# Editing a nanobody against the small subunit of phenylpropionate dioxygenase

The surface this nanobody covers is a stretch of beta sheet, together with neighboring loops, parts of helices and the C-terminal tail of the target. The target is the small subunit of a phenylpropionate dioxygenase from leotiomyceta, and the sequence shown may be just one domain of it. All the complexes here are computer models, so every binding outcome is a prediction rather than a measurement.

Target sequence: MAQATSDHELIRNCIARYCIGIDLRDWNTFSNAFLDNVKTWVGNLQTQHALTTQLIELTGDKTAQVTTYGKAIHFGVGKDEGKCVTAWGIYQDKLVKGIFNGQEDWRIAERKVTNQAPFSGDLSLIQI

Starting nanobody: QVQLVESGGGLVQPGGSLRLSCAASGSSLINALVGWYRQAPGEQRESVASMLNPDNIKYADSVKGRFTISRDNAKNTVALQMNSLKPEDTAVYYCHALYYILLGFAHYWGQGTQVTVSS

Folding the sequences together gives this model.
Amino acid sequence: MAQATSDHELIRNCIARYCIGIDLRDWNTFSNAFLDNVKTWVGNLQTQHALTTQLIELTGDKTAQVTTYGKAIHFGVGKDEGKCVTAWGIYQDKLVKGIFNGQEDWRIAERKVTNQAPFSGDLSLIQI
Amino acid sequence: QVQLVESGGGLVQPGGSLRLSCAASGSSLINALVGWYRQAPGEQRESVASMLNPDNIKYADSVKGRFTISRDNAKNTVALQMNSLKPEDTAVYYCHALYYILLGFAHYWGQGTQVTVSS
């Protein structure tokens, strides 16, 4: 009972580290979301990855699947201040449990991103 | 891994027509921002046409009224119908698709197809 509740909170926090890491450009926090190194995007847009609907399913002693809906809002800076563009995503994650930094925790081993809807907002921010 | 493969380029006389096609594999083009770009020797690559959906289509001023972008979701293709071709349309034409992925917006490009308009 208590262990199952603890796993759900650790998994939720793992997925949050992705969003917080990339939105704040905190690459240590970002890297602690993933099992393996992930290349980061370092563009000049400010971002907010807003997670919504989420289903966490434990699939074994040390494995989980998570489906998360997310809005990735991108804000223009400088000459583009005031413009924004939003991507509408579904993240399907496979997570694994292990010992990380001396603590039992979870990491994203695999993520599939589906673009659920057309982009909203000012497409000039993302067009070449 | 998305791959884009263009076809339909070639040599055509002024006033003629060509239809370019781009086949995508590895992911569906639905909900992607798709388009065509071109690059003539010594020039920068320029947007020719882009399409998010039927209500969000953009053309370069130089091709407006002559070129038509379209998409076939069942075949996972995007096409560019080019009519009333002029010598200044001579360029390598590139298919483009823009997706949102793990690390943000990702741009995918085809290898290009040559269009030459000359007598």

Numbering runs sequentially along each chain, not by an antibody scheme. Each step makes one edit to the current lead, meaning the best design so far.

## The patch around target F119

Step 1 is F105→Y in CDR3. The binder's F105 rests against target H74, V85, A87, F119 and I126. So here's the deal with this variant: it is predicted to bind far worse, and the starting design remains the lead. The model cannot place the variant reliably, so there are no new contacts to read. Tyrosine adds only a hydroxyl, and these mostly nonpolar surroundings probably lack the room or the hydrogen-bond partner it needs.

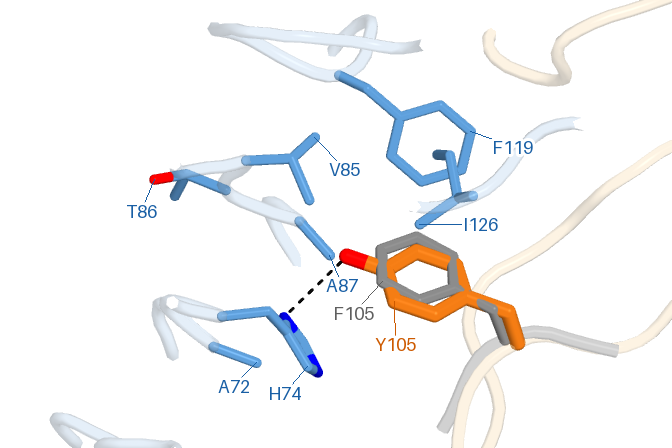
F105→Y near target H74, V85, A87, F119 and I126, with the old side chain in gray, the new one in orange and target residues in blue. Only one of the repeated predictions is pictured each time, with dashes for its possible hydrogen bonds; the text goes by what most predictions agree on, which may be fewer bonds.

Step 2 is Y100→L, also in CDR3. The binder's Y100 hydrogen-bonds to target H49, lies against A72, H74, A87 and F119, and uses its backbone to bond with N115. The binder bearing leucine falls far short of the current lead in predicted binding and is dropped. Again, no trustworthy arrangement of the complex emerges. Leucine has neither a flat ring nor a polar group, so hydrophobicity alone seems insufficient here.

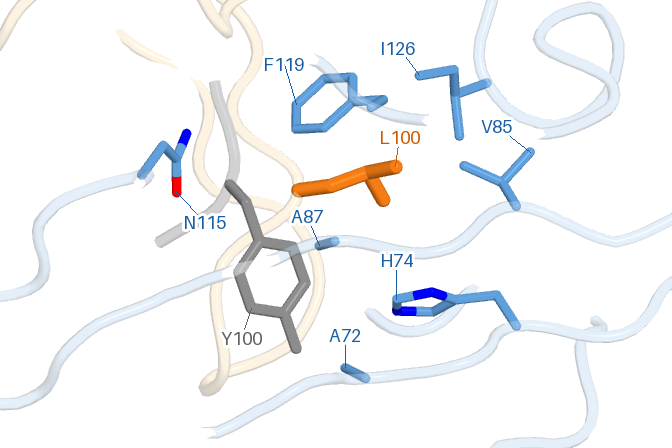
Y100→L with target A72, H74, A87, N115 and F119.

Step 3 is L98→T, near the start of CDR3, where the leucine contacts target I126. Once this edit is made, the modeled interaction is strengthened, and the variant becomes the current lead. T98 only grazes target F119 and I126. Elsewhere, binder L33 now reaches I126 and framework Y37 reaches I128, while binder H107 loses its hydrogen bond to the I126 backbone. The smaller side chain may let the target's tail settle against these other binder residues.

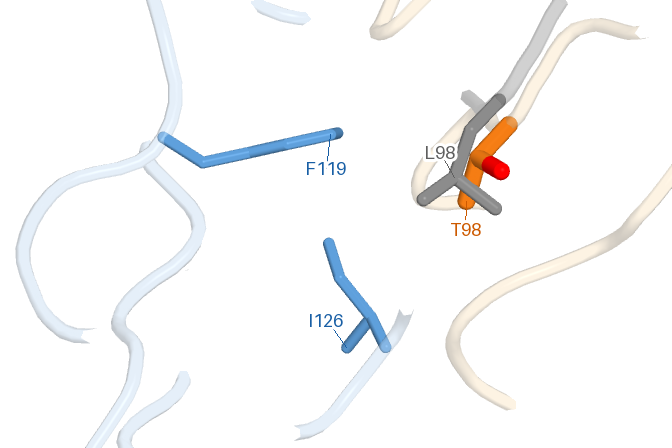
L98→T beside target F119 and I126.

Step 4 is L33→S in CDR1. The leucine sits against target F119, I126 and Q127. With the current lead as the baseline, this edit sharply lowers predicted affinity, so L33 stays. The variant has no dependable modeled position on the target. A small polar serine would probably leave a gap where leucine covers the nonpolar F119 and I126 side chains.

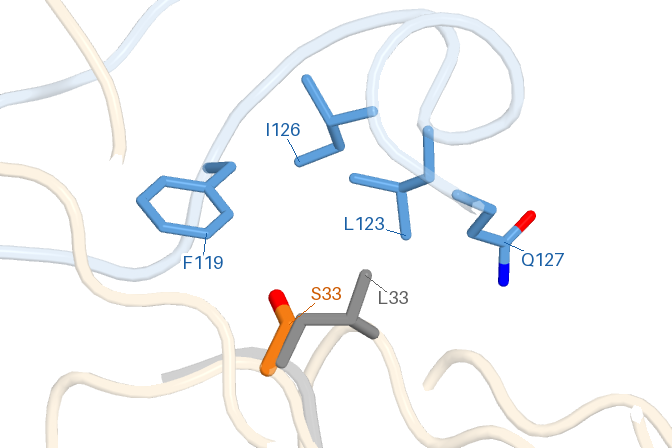
L33→S, overlaid on the earlier design's pose, with target F119, L123, I126 and Q127.

Step 5 is A106→S in CDR3, where the alanine has no consistent contact with the target. Here's the deal with this one: it is expected to bind about the same, and the lead is unchanged. Serine makes no lasting contact either, which likely explains why the added hydroxyl matters so little.

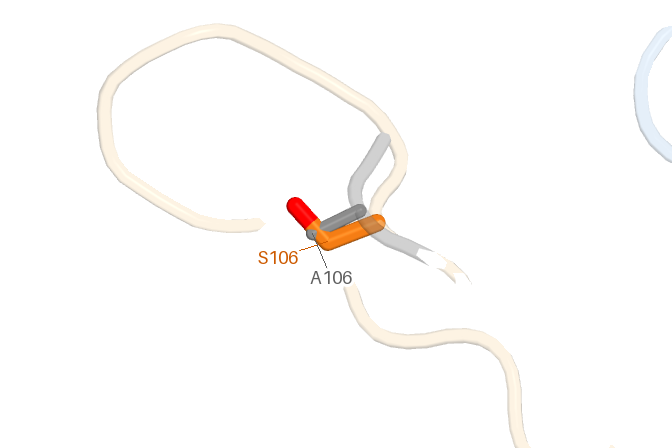
A106→S, with no target residue near enough to be drawn.

Step 6 is Y100→R, replacing the tyrosine that bonds to target H49 and lies along A72, H74, A87 and F119. The binder bearing arginine is predicted to underperform the current lead and is set aside. R100 hydrogen-bonds to both H49 and H74 and keeps the backbone bond to N115. It still touches H74, A87 and F119, but loses A72. The added hydrogen bond apparently does not make up for putting a flexible, charged chain where an aromatic ring sat.

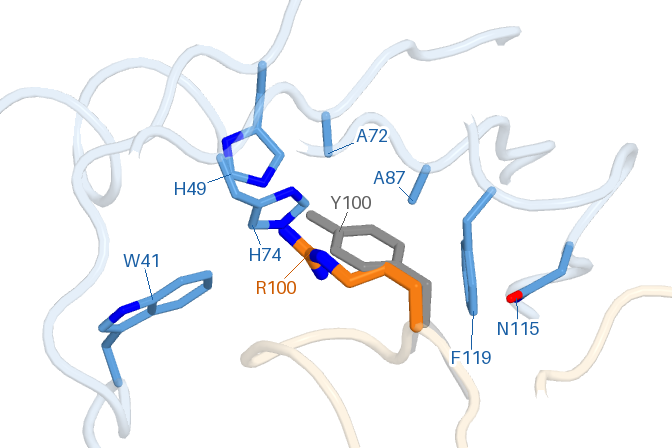
Y100→R among target H49, A72, H74, A87, N115 and F119.

## The target's C-terminal stretch, N115 to I128

Step 7 is L52→F in CDR2. The leucine nestles against target P118, F119 and L123. Once phenylalanine is in, the computed interaction is undermined, so the lead keeps L52. The ring meets the same target residues, but contacts shift around it. Binder T98 gains F119 and binder H107 regains its bond to the I126 backbone. Meanwhile, binder N31 loses P118, L33 loses I126, and S50 loses its hydrogen bond to Q127. The extra bulk probably nudges this stretch of the target out of its best fit.

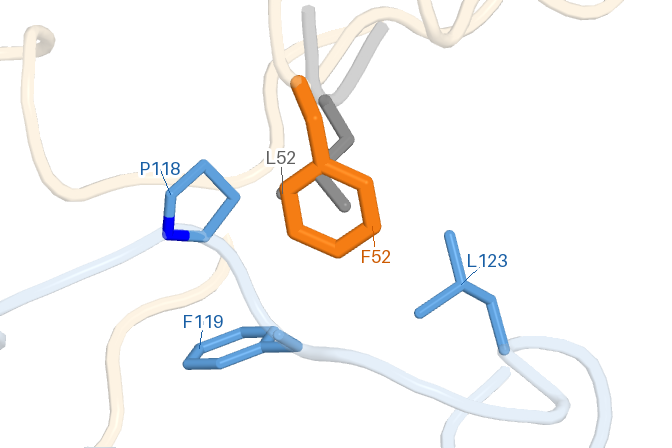
L52→F against target P118, F119 and L123.

Step 8 is N31→I in CDR1. The asparagine hydrogen-bonds to the backbone of target N115 and Q116 and touches N115, A117 and P118. Relative to the current lead, the edit lowers predicted affinity and is not kept. I31 retains only contact with N115. An isoleucine side chain cannot hydrogen-bond, so it likely leaves those target backbone groups without a partner.

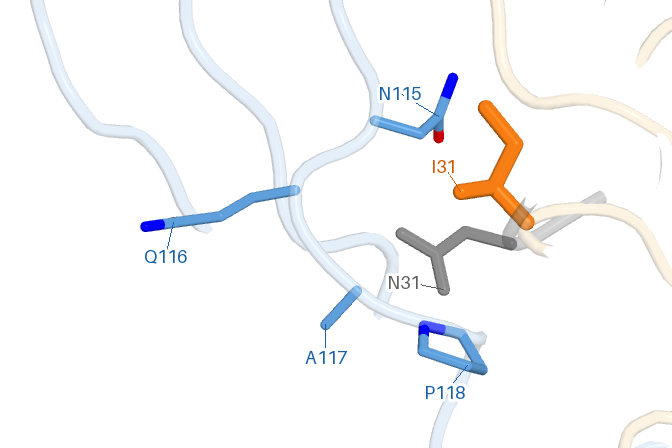
N31→I alongside target N115, Q116, A117 and P118.

Step 9 is H107→L, late in CDR3, where the histidine leans on target I128. The deal with this variant is that it binds worse in the model, so H107 stays. Leucine touches I128 too, and the contacts do not explain the drop. Pairing one aliphatic side chain with another is evidently no guarantee of a gain.

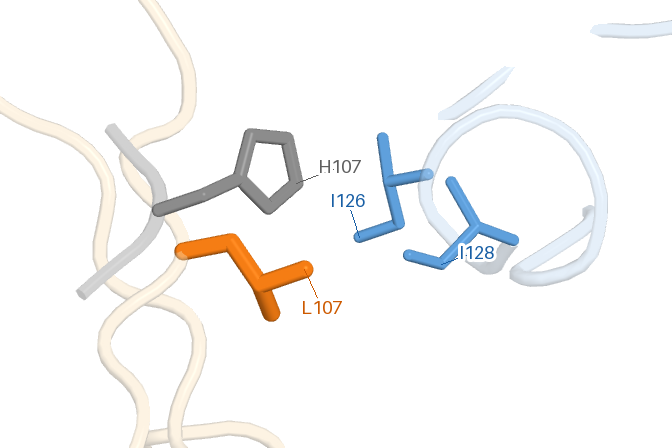
H107→L near target I126 and I128.

Step 10 is H96→D at the base of CDR3. The histidine only brushes target I128. The binder bearing aspartate trails the current lead in predicted binding and is discarded. D96 brushes I128 in the same way, so the contacts offer no explanation. A negative charge may be unwelcome beside the target's C-terminus, or the histidine may help support CDR3.

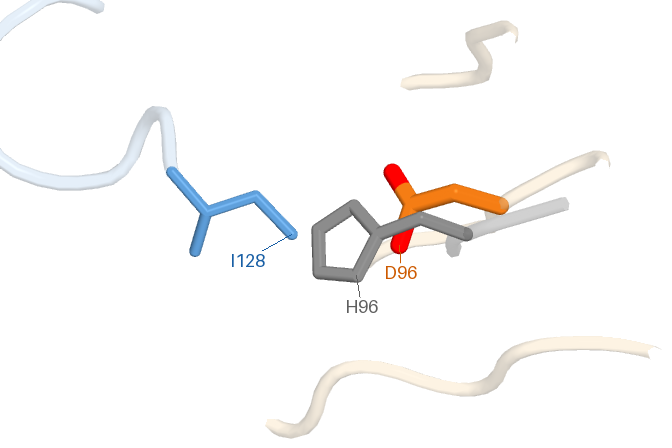
H96→D near target I128.

## The middle of CDR3

Step 11 is Y100→H, another replacement for the ring that spans target A72, H74, A87 and F119 and bonds to H49. Once the edit is made, the predicted interaction is about as strong as in the current lead, which keeps its tyrosine. H100 hydrogen-bonds to H74 instead of H49 and loses A72, but it holds on to A87, F119 and the backbone bond to N115. Taken with leucine and arginine, this suggests that the site suits an aromatic ring with a polar group. The particular bond to H49 looks replaceable.

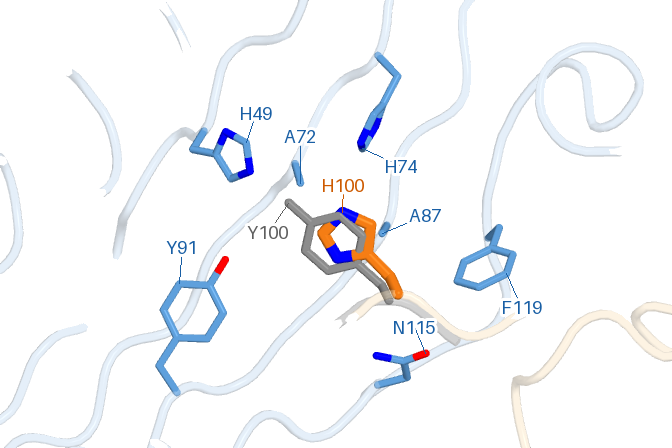
Y100→H among target H49, A72, H74, A87, N115 and F119.

Step 12 is Y99→S. The binder's Y99 has only glancing contact with target N115 and F119. Against the current lead, the edit leaves predicted affinity around baseline and is not carried forward. S99 forms a hydrogen bond to N115, and binder T98 closes in on I126, while binder Y37 loses I128. The tyrosine seems to contribute little directly, and the small gains and losses may cancel.

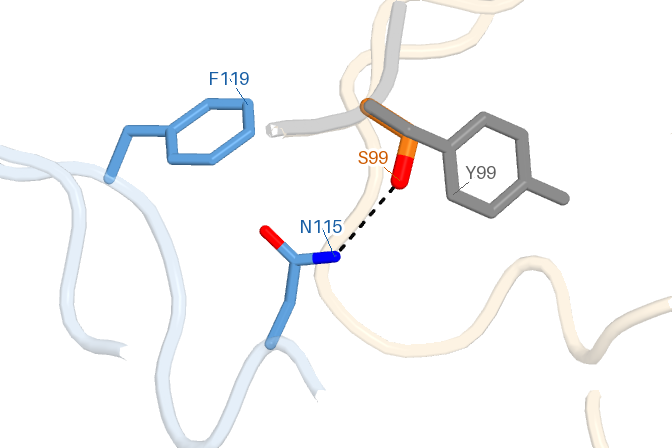
Y99→S beside target N115 and F119.

Step 13 is I101→E. The isoleucine just skims target V113. So here's the deal: this variant is predicted to bind far better, and it becomes the current lead, carrying T98 with it. E101 itself only skims target Y18 and V113. The new contacts come from its neighbors, as binder L102 gains target K39 and binder L103 forms a backbone-to-backbone hydrogen bond with V42. Glutamate may suit a largely exposed position better and help the loop seat itself. Attraction to target K39 or R111 is also conceivable, though no salt bridge appears.

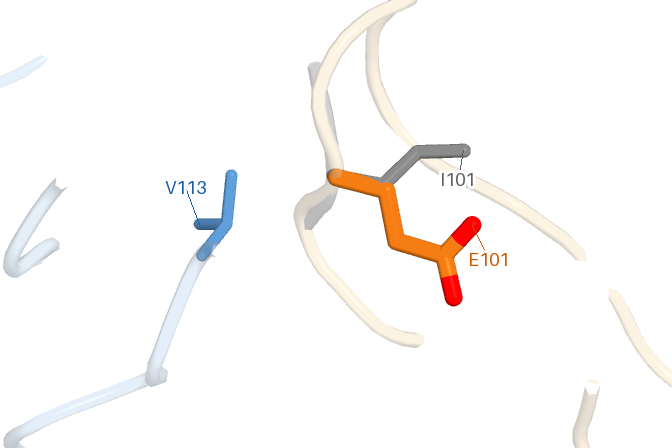
I101→E near target V113.

Step 14 is E101→P, replacing the glutamate that lightly touches target Y18 and V113. The binder bearing proline does far worse than the current lead in the predictions, so E101 stays. P101 only grazes V113. Binder L102 loses K39, and L103 loses its backbone bond with V42. There are gains too: binder T98 reaches F119, Y100 bonds to H74, and L103 touches V38. Proline removes the charge and restricts the backbone, and either could disturb the seating of the loop.

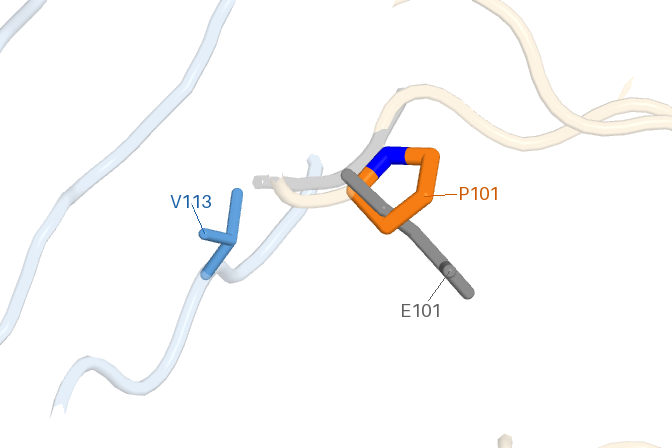
E101→P near target V113.

Step 15 is E101→D, which shortens that same lightly touching side chain by one carbon. With aspartate in place, the modeled interaction is roughly preserved, and the lead keeps E101. D101 also skims target Y18 and V113. Binder L103 picks up F30 and keeps its bond with V42, while L102 no longer packs against Y18. Both acidic residues fare well where isoleucine and proline do not, so charge or polarity probably matters more than exact length.

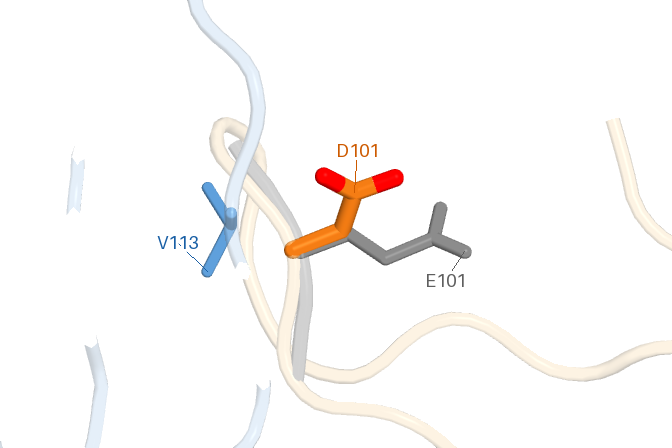
E101→D near target V113.

## CDR1 and the target backbone

Step 16 is N31→S, replacing the asparagine that bonds to the backbone of target N115 and Q116 and touches N115, A117 and P118. With the current lead as the baseline, predicted affinity drops steeply, so N31 stays. S31 keeps only the bond to the N115 backbone. CDR3 shifts as well: binder L102 gains V38 and L103 gains I22 and F30, but both lose K39, and the backbone bond with V42 disappears. Neither serine nor isoleucine reproduces the asparagine's contacts, which suggests that both its reach and its amide matter.

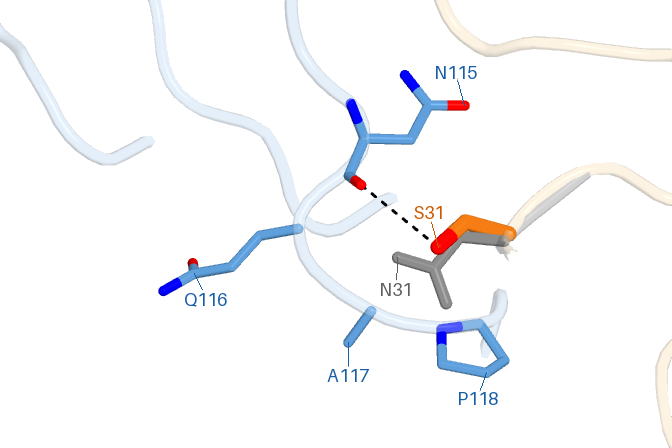
N31→S alongside target N115, Q116, A117 and P118.

## What this target wants

The best design overall carries L98→T and I101→E. It is predicted to bind far better than the starting nanobody, and its interface is modeled with confidence.

Final nanobody: QVQLVESGGGLVQPGGSLRLSCAASGSSLINALVGWYRQAPGEQRESVASMLNPDNIKYADSVKGRFTISRDNAKNTVALQMNSLKPEDTAVYYCHATYYELLGFAHYWGQGTQVTVSS

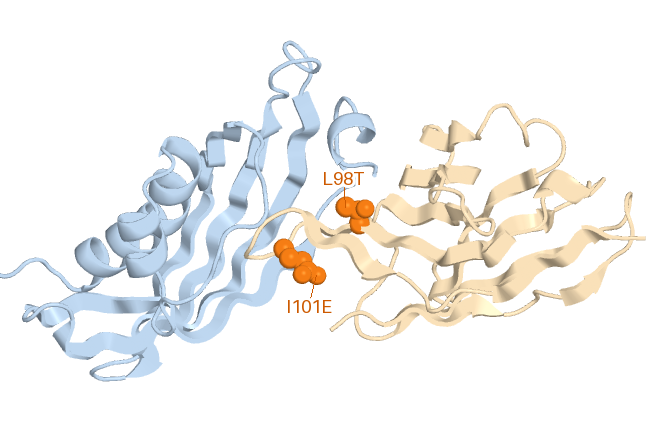
The whole final complex, with the target in pale blue, the binder in pale orange and the side chains changed by L98→T and I101→E as orange spheres.

The predictions favor a closely fitted hydrophobic core around target F119 and I126, built from binder L33, L52 and F105. Binder position 100 does best with a polar aromatic ring, tyrosine or histidine, and position 31 with asparagine facing the target's N115 and Q116 backbone. Binder L102 and L103 cover the area around target Y18 and K39, while S50, Y37 and W109 meet the tail, though none of these is tested by an edit.

At the margins of the interface, the models prefer threonine over leucine at binder position 98, an acidic residue at 101, and the original histidines at 96 and 107. Positions 99 and 106 tolerate serine. The edits they disfavor most are a hydroxyl on F105, serine at 31 or 33, leucine at 100 and proline at 101. Extra bulk at 52, isoleucine at 31 and arginine at 100 are also predicted to cost affinity.